Scientist: The target is bacterial phosphoheptose isomerase: MPISTQEQAERYARDLFQRSLALKARMLEGAYMAQLASMGQVIANALAAGNKLLLCGNGGSAADAQHLAAELLVRLRSHINRPGLPAMSLAMDASAMTACGNDYSYAAYYGRMVQALGVAGDVLLGITTSGRSPNVLHALEQGRKQGLITMGLLGGDGGPALALCDHALVVPDKETGRVQEMHITAGHVLMELTEEFLLTQGYIEAEG

The starting nanobody, numbered sequentially along its chain, is: EVQLVESGGGLVQAGGSLRLSCVASGIILEGRFTAWYRQPPGNERDWVATIIGDRLAYADSVKGRFTVSRDNAKNTLYLQMNSLEPEDTATYYCWDLKDDIWGQGTLVTVSS

Predicted starting complex, target first:
Amino acid sequence: MPISTQEQAERYARDLFQRSLALKARMLEGAYMAQLASMGQVIANALAAGNKLLLCGNGGSAADAQHLAAELLVRLRSHINRPGLPAMSLAMDASAMTACGNDYSYAAYYGRMVQALGVAGDVLLGITTSGRSPNVLHALEQGRKQGLITMGLLGGDGGPALALCDHALVVPDKETGRVQEMHITAGHVLMELTEEFLLTQGYIEAEG
Amino acid sequence: EVQLVESGGGLVQAGGSLRLSCVASGIILEGRFTAWYRQPPGNERDWVATIIGDRLAYADSVKGRFTVSRDNAKNTLYLQMNSLEPEDTATYYCWDLKDDIWGQGTLVTVSS
């Protein structure tokens, strides 16, 4: 619908918020919360065992990967002071990205990073709204072969990525923007759950 | 040399069935992530179905109508397509993720 008045623009903005609210409400039903709780426990257990979290995605999902890694590396909640927890967004080295793209392919990049940096027992979180991103598929396949625990934040029908994930949250929507809103919401929930599990286990302590 | 060769395509009436085959040579399909994709005329290649080990996944557009399977003794991937619709008209490809190998494709035409 074309927008030519302030009122039309306001209605458009309201509609987007309403679709986001409806999607969140829908995801409170079914098994989504149980899946998040399980995924948070798995991440926490991996960190407590000395392993790390690797994250990857494209565009906004690469930004999500970077955002969520920082929540563990530095700080998540302002009332909790604790040591950094090992996490890494795989899209951080521009030299590696250009070299892999030039010498092999862009599709191979995340898989190569998992091969080089991943250790058995690490968690790999692939973030792809379609579940079809080739570089994320390569990363998940490499992770499975190498003994990493594979996770997905996905959307739509989950795509081929779903078959490669040990744990997945599949947002029931195909619109990239709405799916990404749910992915960052779920991501924050996962990071808070991870921190809470580690505090409860006594692996970390809140320092003053 | 690694090759994937699709066969079994053809012309079929709406509501009909076809079974596609993808024979692999130079690699062993058992344990590999393999998939069927399709390219409708004038459109991009799109995912149809995936198999890895005992795990299967399907695109929403084919769920309930298509079944992917693997015969390890024949090193062959299958796609059983039932209740075919004109929108299923496409060139169908098999794909191996690890080596990024595509077959040449087999054409399926569904007439109304």

Colleague: All structures and effects on binding here are a prediction model's plausible guesses, not measurements.

Scientist: How would R55Q, in the binder's CDR2, change the interaction with the target?

Colleague: It is predicted to weaken it greatly, so Arg55 stays. Arginine hydrogen-bonds to the backbone of target Ala163 and Cys165, despite lying near the positive Arg144. With glutamine, no reliable binding arrangement emerges. Arginine's reach and charged tip may both matter.

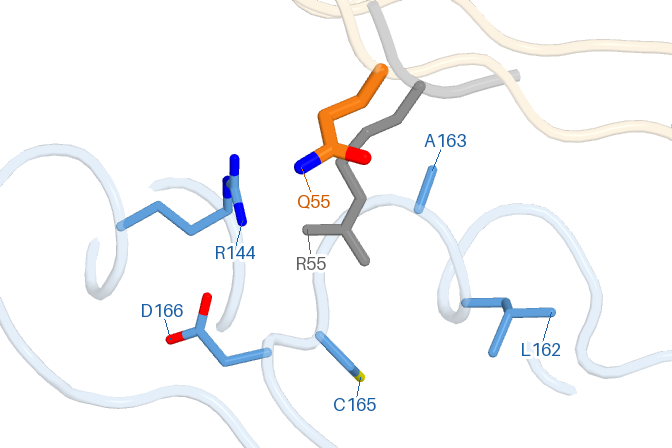
R55Q near target Arg144, Ala163, Cys165 and Asp166, with the old side chain gray, the new one orange and target residues blue. Only one of the repeated predictions is pictured each time, with dashes for its possible hydrogen bonds; a bond that most other predictions lack is treated as absent in the text.

Scientist: Could you help me understand how I52L, also in CDR2, affects recognition?

Colleague: Predicted recognition improves, making this the best design so far. Ile52 rests against target Ala163, whereas leucine lies against Arg144. Branching farther from the backbone probably helps it reach the nonpolar part of that arginine.

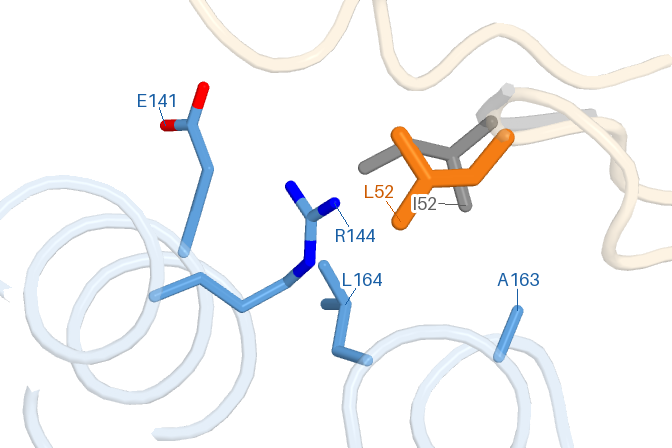
I52L with target Glu141, Arg144, Ala163 and Leu164.

Scientist: Does the W95V variant, changed in CDR3, outperform that design?

Colleague: No, it underperforms badly in the prediction. Trp95 makes a hydrophobic contact with target Leu137, while the valine variant cannot be placed with confidence. Valine is probably too small to replace the broad ring.

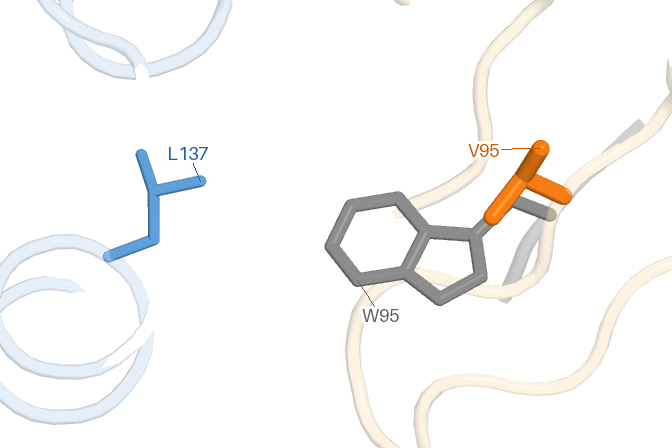
W95V with target Leu137.

Scientist: Do F33L in CDR1 and L97Q in CDR3 together bring about stronger binding?

Colleague: No, predicted binding weakens sharply, and the arrangement becomes uncertain. Phe33 normally covers target Pro160 and Leu164, while Leu97 nestles among target Leu137, His138, Glu141 and Leu164. Losing the ring or making position 97 polar could disrupt this packing, but the pair doesn't separate their effects.

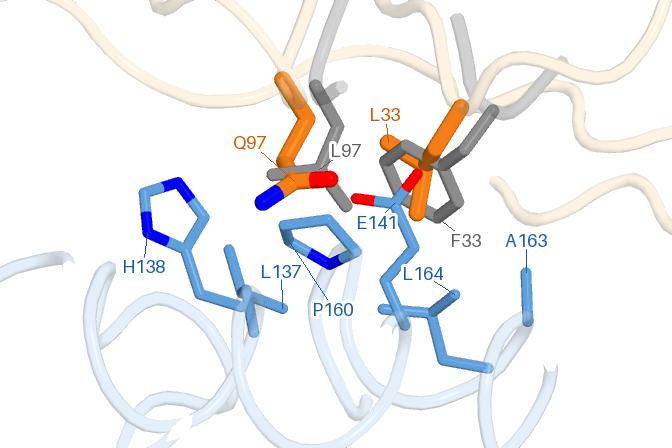
F33L and L97Q with target Leu137, His138, Glu141, Pro160 and Leu164.

Scientist: How would T50I, in CDR2, change the interaction?

Colleague: It is expected to weaken it considerably. Thr50 only grazes target Pro160 and Ala163, and isoleucine sits more firmly against both. However, binder Arg55 loses a salt bridge that it makes with target Asp166 in the best design so far, and binder Asp60 loses its backbone hydrogen bond and packing with target Asp157. The extra bulk may shift the binder away from better contacts.

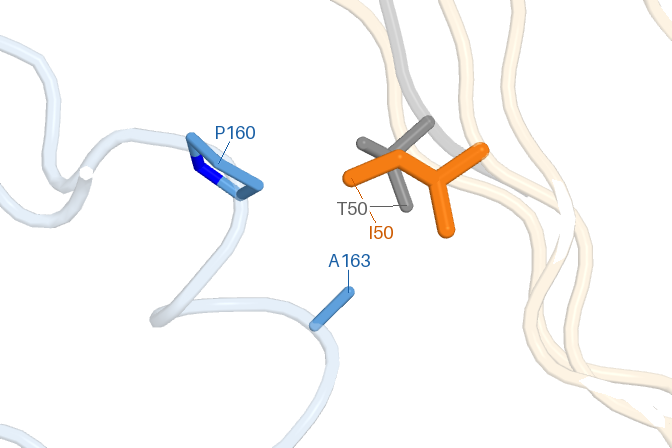
T50I with target Pro160 and Ala163.

Scientist: What does L97Y do to recognition?

Colleague: Predicted recognition suffers badly. Leucine fits among target Leu137, His138, Glu141 and Leu164, but tyrosine yields no dependable complex. That space may suit a compact nonpolar side chain better than a long ring with a polar tip.

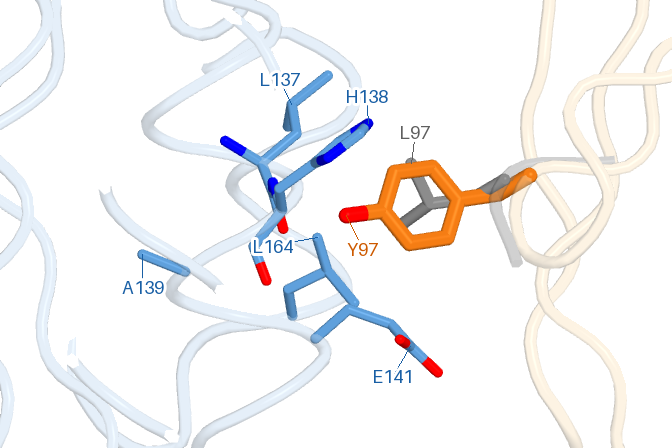
L97Y with target Leu137, His138, Glu141 and Leu164.

Scientist: Does a variant with T50F and, in CDR3, K98Y outperform the best design so far?

Colleague: No, it is predicted to do far worse. Thr50 just brushes target Pro160 and Ala163, as Lys98 does target Glu141. With both aromatic replacements, the binder has no convincing placement. Crowding at position 50 would fit the isoleucine result, though either mutation could be responsible.

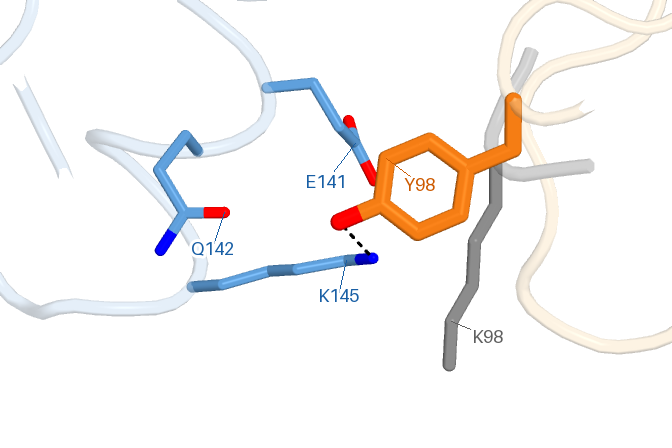
K98Y with target Glu141, Gln142 and Lys145.

Scientist: Does L52Q bring about stronger binding?

Colleague: No, modelled binding weakens greatly. Leucine's packing against target Arg144 gives way to glancing contacts with Glu141, Arg144, Ala163 and Leu164. Glutamine is similar in size, so the loss of nonpolar surface is the likely cause.

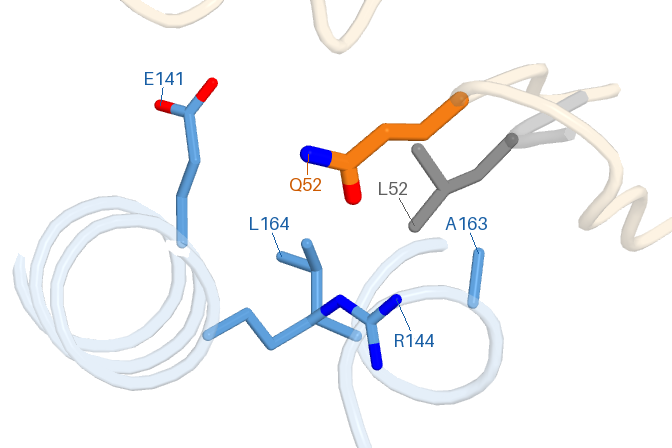
L52Q with target Glu141, Arg144, Ala163 and Leu164.

Scientist: How would K98E change the interaction?

Colleague: It is predicted to strengthen it, and joins I52L in the best design so far. Lysine hardly reaches target Glu141, whereas glutamate forms a salt bridge with target Lys145, apparently outweighing the nearby negative charge of Glu141. Binder Asp100 also gains contact with target His138. Meanwhile, binder Arg55 loses its hydrogen bond to the Cys165 backbone but escapes the like charge of Arg144.

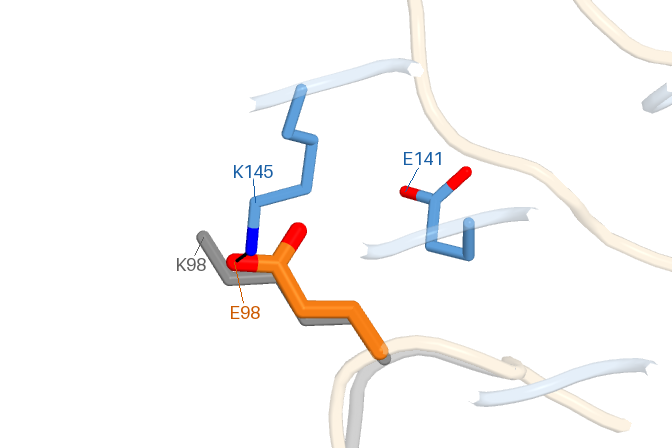
K98E with target Glu141 and Lys145.

Scientist: Can you explain the effect of L52Y on recognition?

Colleague: Predicted recognition looks essentially the same, so leucine stays. Tyrosine keeps the packing against target Arg144, hydrogen-bonds to it and also touches Leu164. Binder Arg55 regains its bond to target Cys165 but again approaches Arg144, so gains and costs may cancel. Unlike glutamine, tyrosine retains a broad nonpolar face.

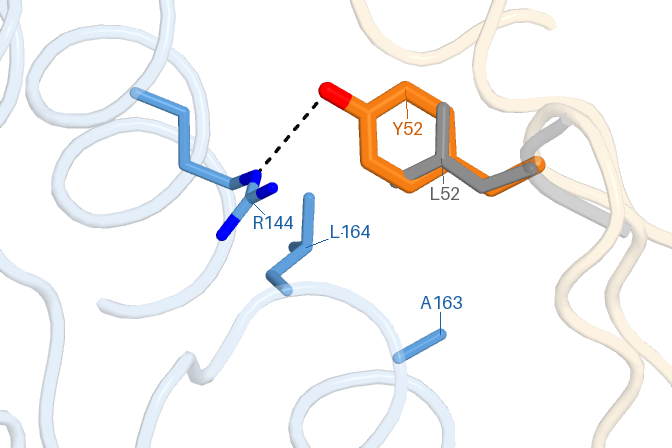
L52Y with target Arg144, Ala163 and Leu164.

Scientist: Does T50I combined with Y58R, both in CDR2, outperform the best design so far?

Colleague: No, it falls far short in the prediction. Ile50 again presses on target Pro160 and Ala163, while Arg58 has no consistent contact to replace tyrosine's light touch on target Asp157. In the binder's framework, Asp46 gains packing with target Arg132, and Trp47 gains packing and a hydrogen bond with Asp157. These contacts don't explain the decline. T50I is suspect from its earlier result, but Y58R may contribute.

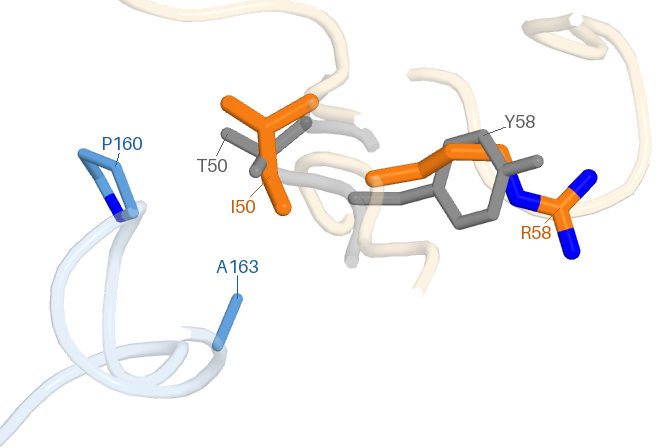
T50I and Y58R with target Pro160 and Ala163.

Scientist: Does G31K, in CDR1, bring about stronger binding?

Colleague: No, predicted binding is about level, and Gly31 stays. Both glycine and lysine only skim target Arg144, so the added charge probably lies too far out to matter.

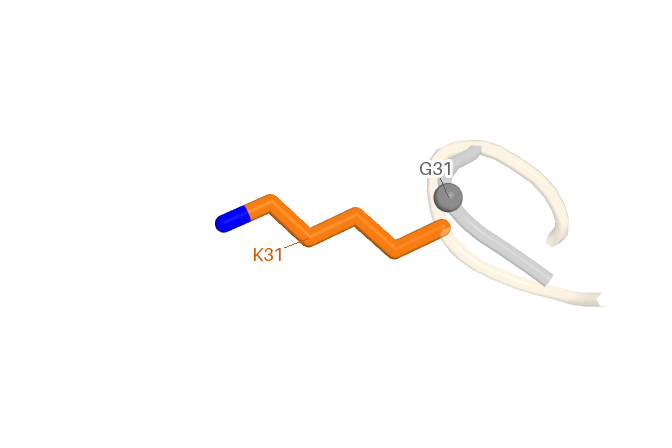
Close-up of G31K, with no target residue near enough to be drawn.

Scientist: How would W95R change the interaction?

Colleague: It is expected to weaken it severely. Tryptophan lies against target Leu137, and arginine leaves the complex poorly defined. Since both a small nonpolar residue and a long charged one fare badly, this position seems to need bulk and hydrophobicity together.

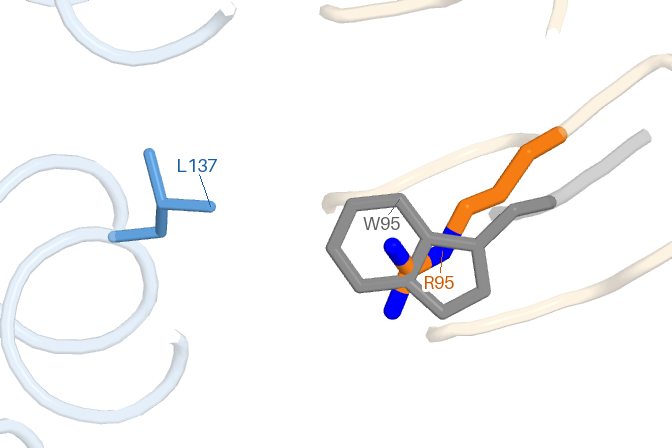
W95R with target Leu137.

Scientist: What effect does G53D, in CDR2, have on recognition?

Colleague: Predicted recognition is essentially unchanged, so the mutation isn't kept. Neither glycine nor aspartate makes a lasting contact with the target, which probably explains the tolerance.

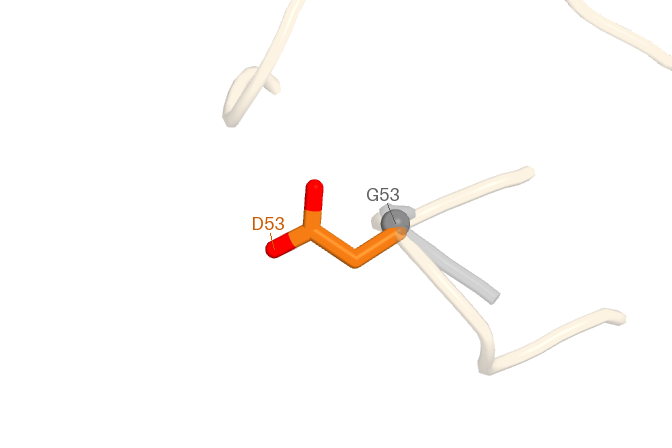
Close-up of G53D, with no target residue near enough to be drawn.

Scientist: Does the R55W variant outperform the best design so far?

Colleague: No, its predicted binding is far poorer. Arg55 now rests on target Ala163, hydrogen-bonds to its backbone and pairs with Asp166. Tryptophan gives no trustworthy arrangement. Like glutamine, it cannot form that salt bridge, suggesting that size alone is no substitute for positive charge.

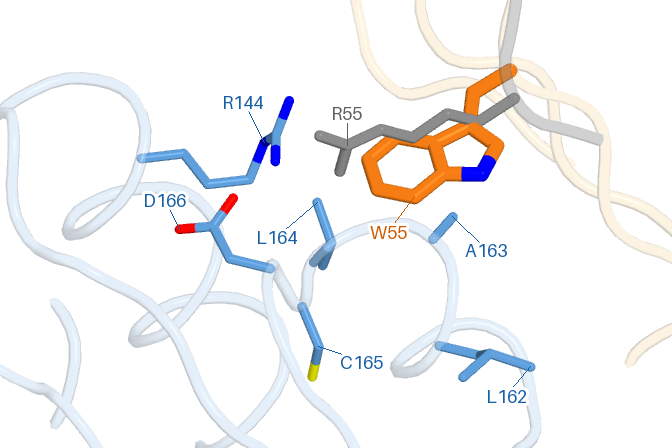
R55W with target Arg144, Ala163, Cys165 and Asp166.

Scientist: Does D100Y, in CDR3, bring about stronger binding?

Colleague: No, predicted binding weakens. Aspartate touches target His138, and tyrosine keeps that contact while adding Pro134. However, binder Arg55 again sits near the like charge of target Arg144. That may contribute, but it also happens with L52Y without a net loss, so the cause is unclear.

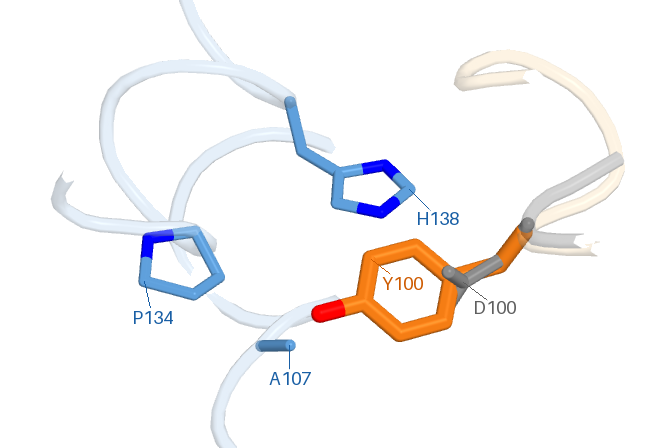
D100Y with target Ala107, Pro134 and His138.

Scientist: How would F33Y together with G53D change the interaction?

Colleague: They are predicted to strengthen it, and both are kept. Tyr33 preserves phenylalanine's packing on target Pro160 and Leu164 and adds a hydrogen bond to the Pro160 backbone. Asp53 still has no regular target contact. Because G53D alone makes little difference to the same parent design, the tyrosine hydroxyl probably supplies the gain.

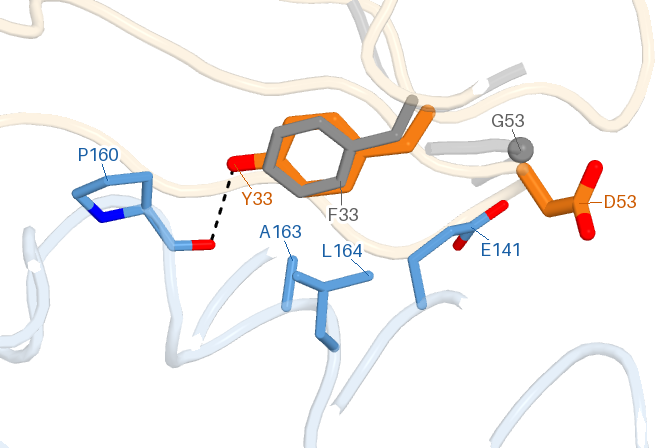
F33Y and G53D with target Glu141, Pro160, Ala163 and Leu164.

Scientist: Which design is best overall?

Colleague: The one carrying F33Y, I52L, G53D and K98E. It is predicted to bind far better than the starting nanobody, with a confidently modelled interface.

Its sequence is: EVQLVESGGGLVQAGGSLRLSCVASGIILEGRYTAWYRQPPGNERDWVATILDDRLAYADSVKGRFTVSRDNAKNTLYLQMNSLEPEDTATYYCWDLEDDIWGQGTLVTVSS

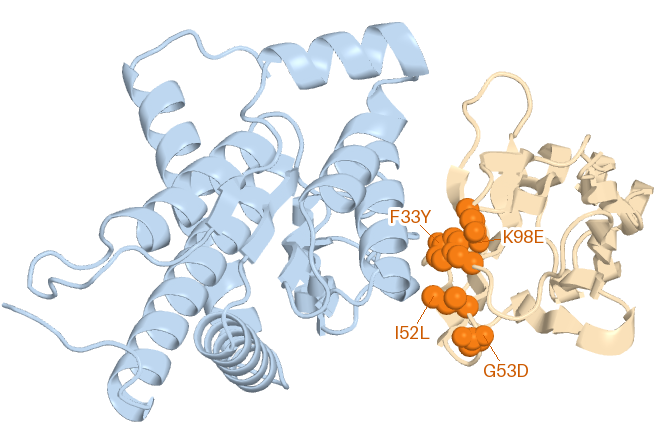
The whole final complex, with the target pale blue, the binder pale orange and side chains that differ from the start as orange spheres.

Scientist: So what does this target want from a binder?

Colleague: The predictions favor close-fitting nonpolar contacts supported by well-placed charges. Binder Trp95 supplies a large ring against target Leu137, and Leu97 a compact side chain among His138, Glu141 and Leu164. At binder position 33, tyrosine both covers target Pro160 and Leu164 and bonds to the backbone. At position 52, leucine or tyrosine offers nonpolar surface to target Arg144.

For charges, they favor binder Arg55 facing target Asp166 and the Ala163 backbone, and Glu98 facing target Lys145. Binder Asp100 is preferred to tyrosine beside target His138. The framework contributes too, though no mutation tests it: Asp46 pairs with target Arg132, Trp47 lies on Gly159 and Pro160, and Asp60 makes a backbone hydrogen bond with Asp157.

The predictions argue against replacing Trp95 or Arg55, enlarging Thr50, or putting glutamine at 52 or tyrosine at 97. Binder positions 31 and 53 tolerate the charges tried, but show no benefit from them alone.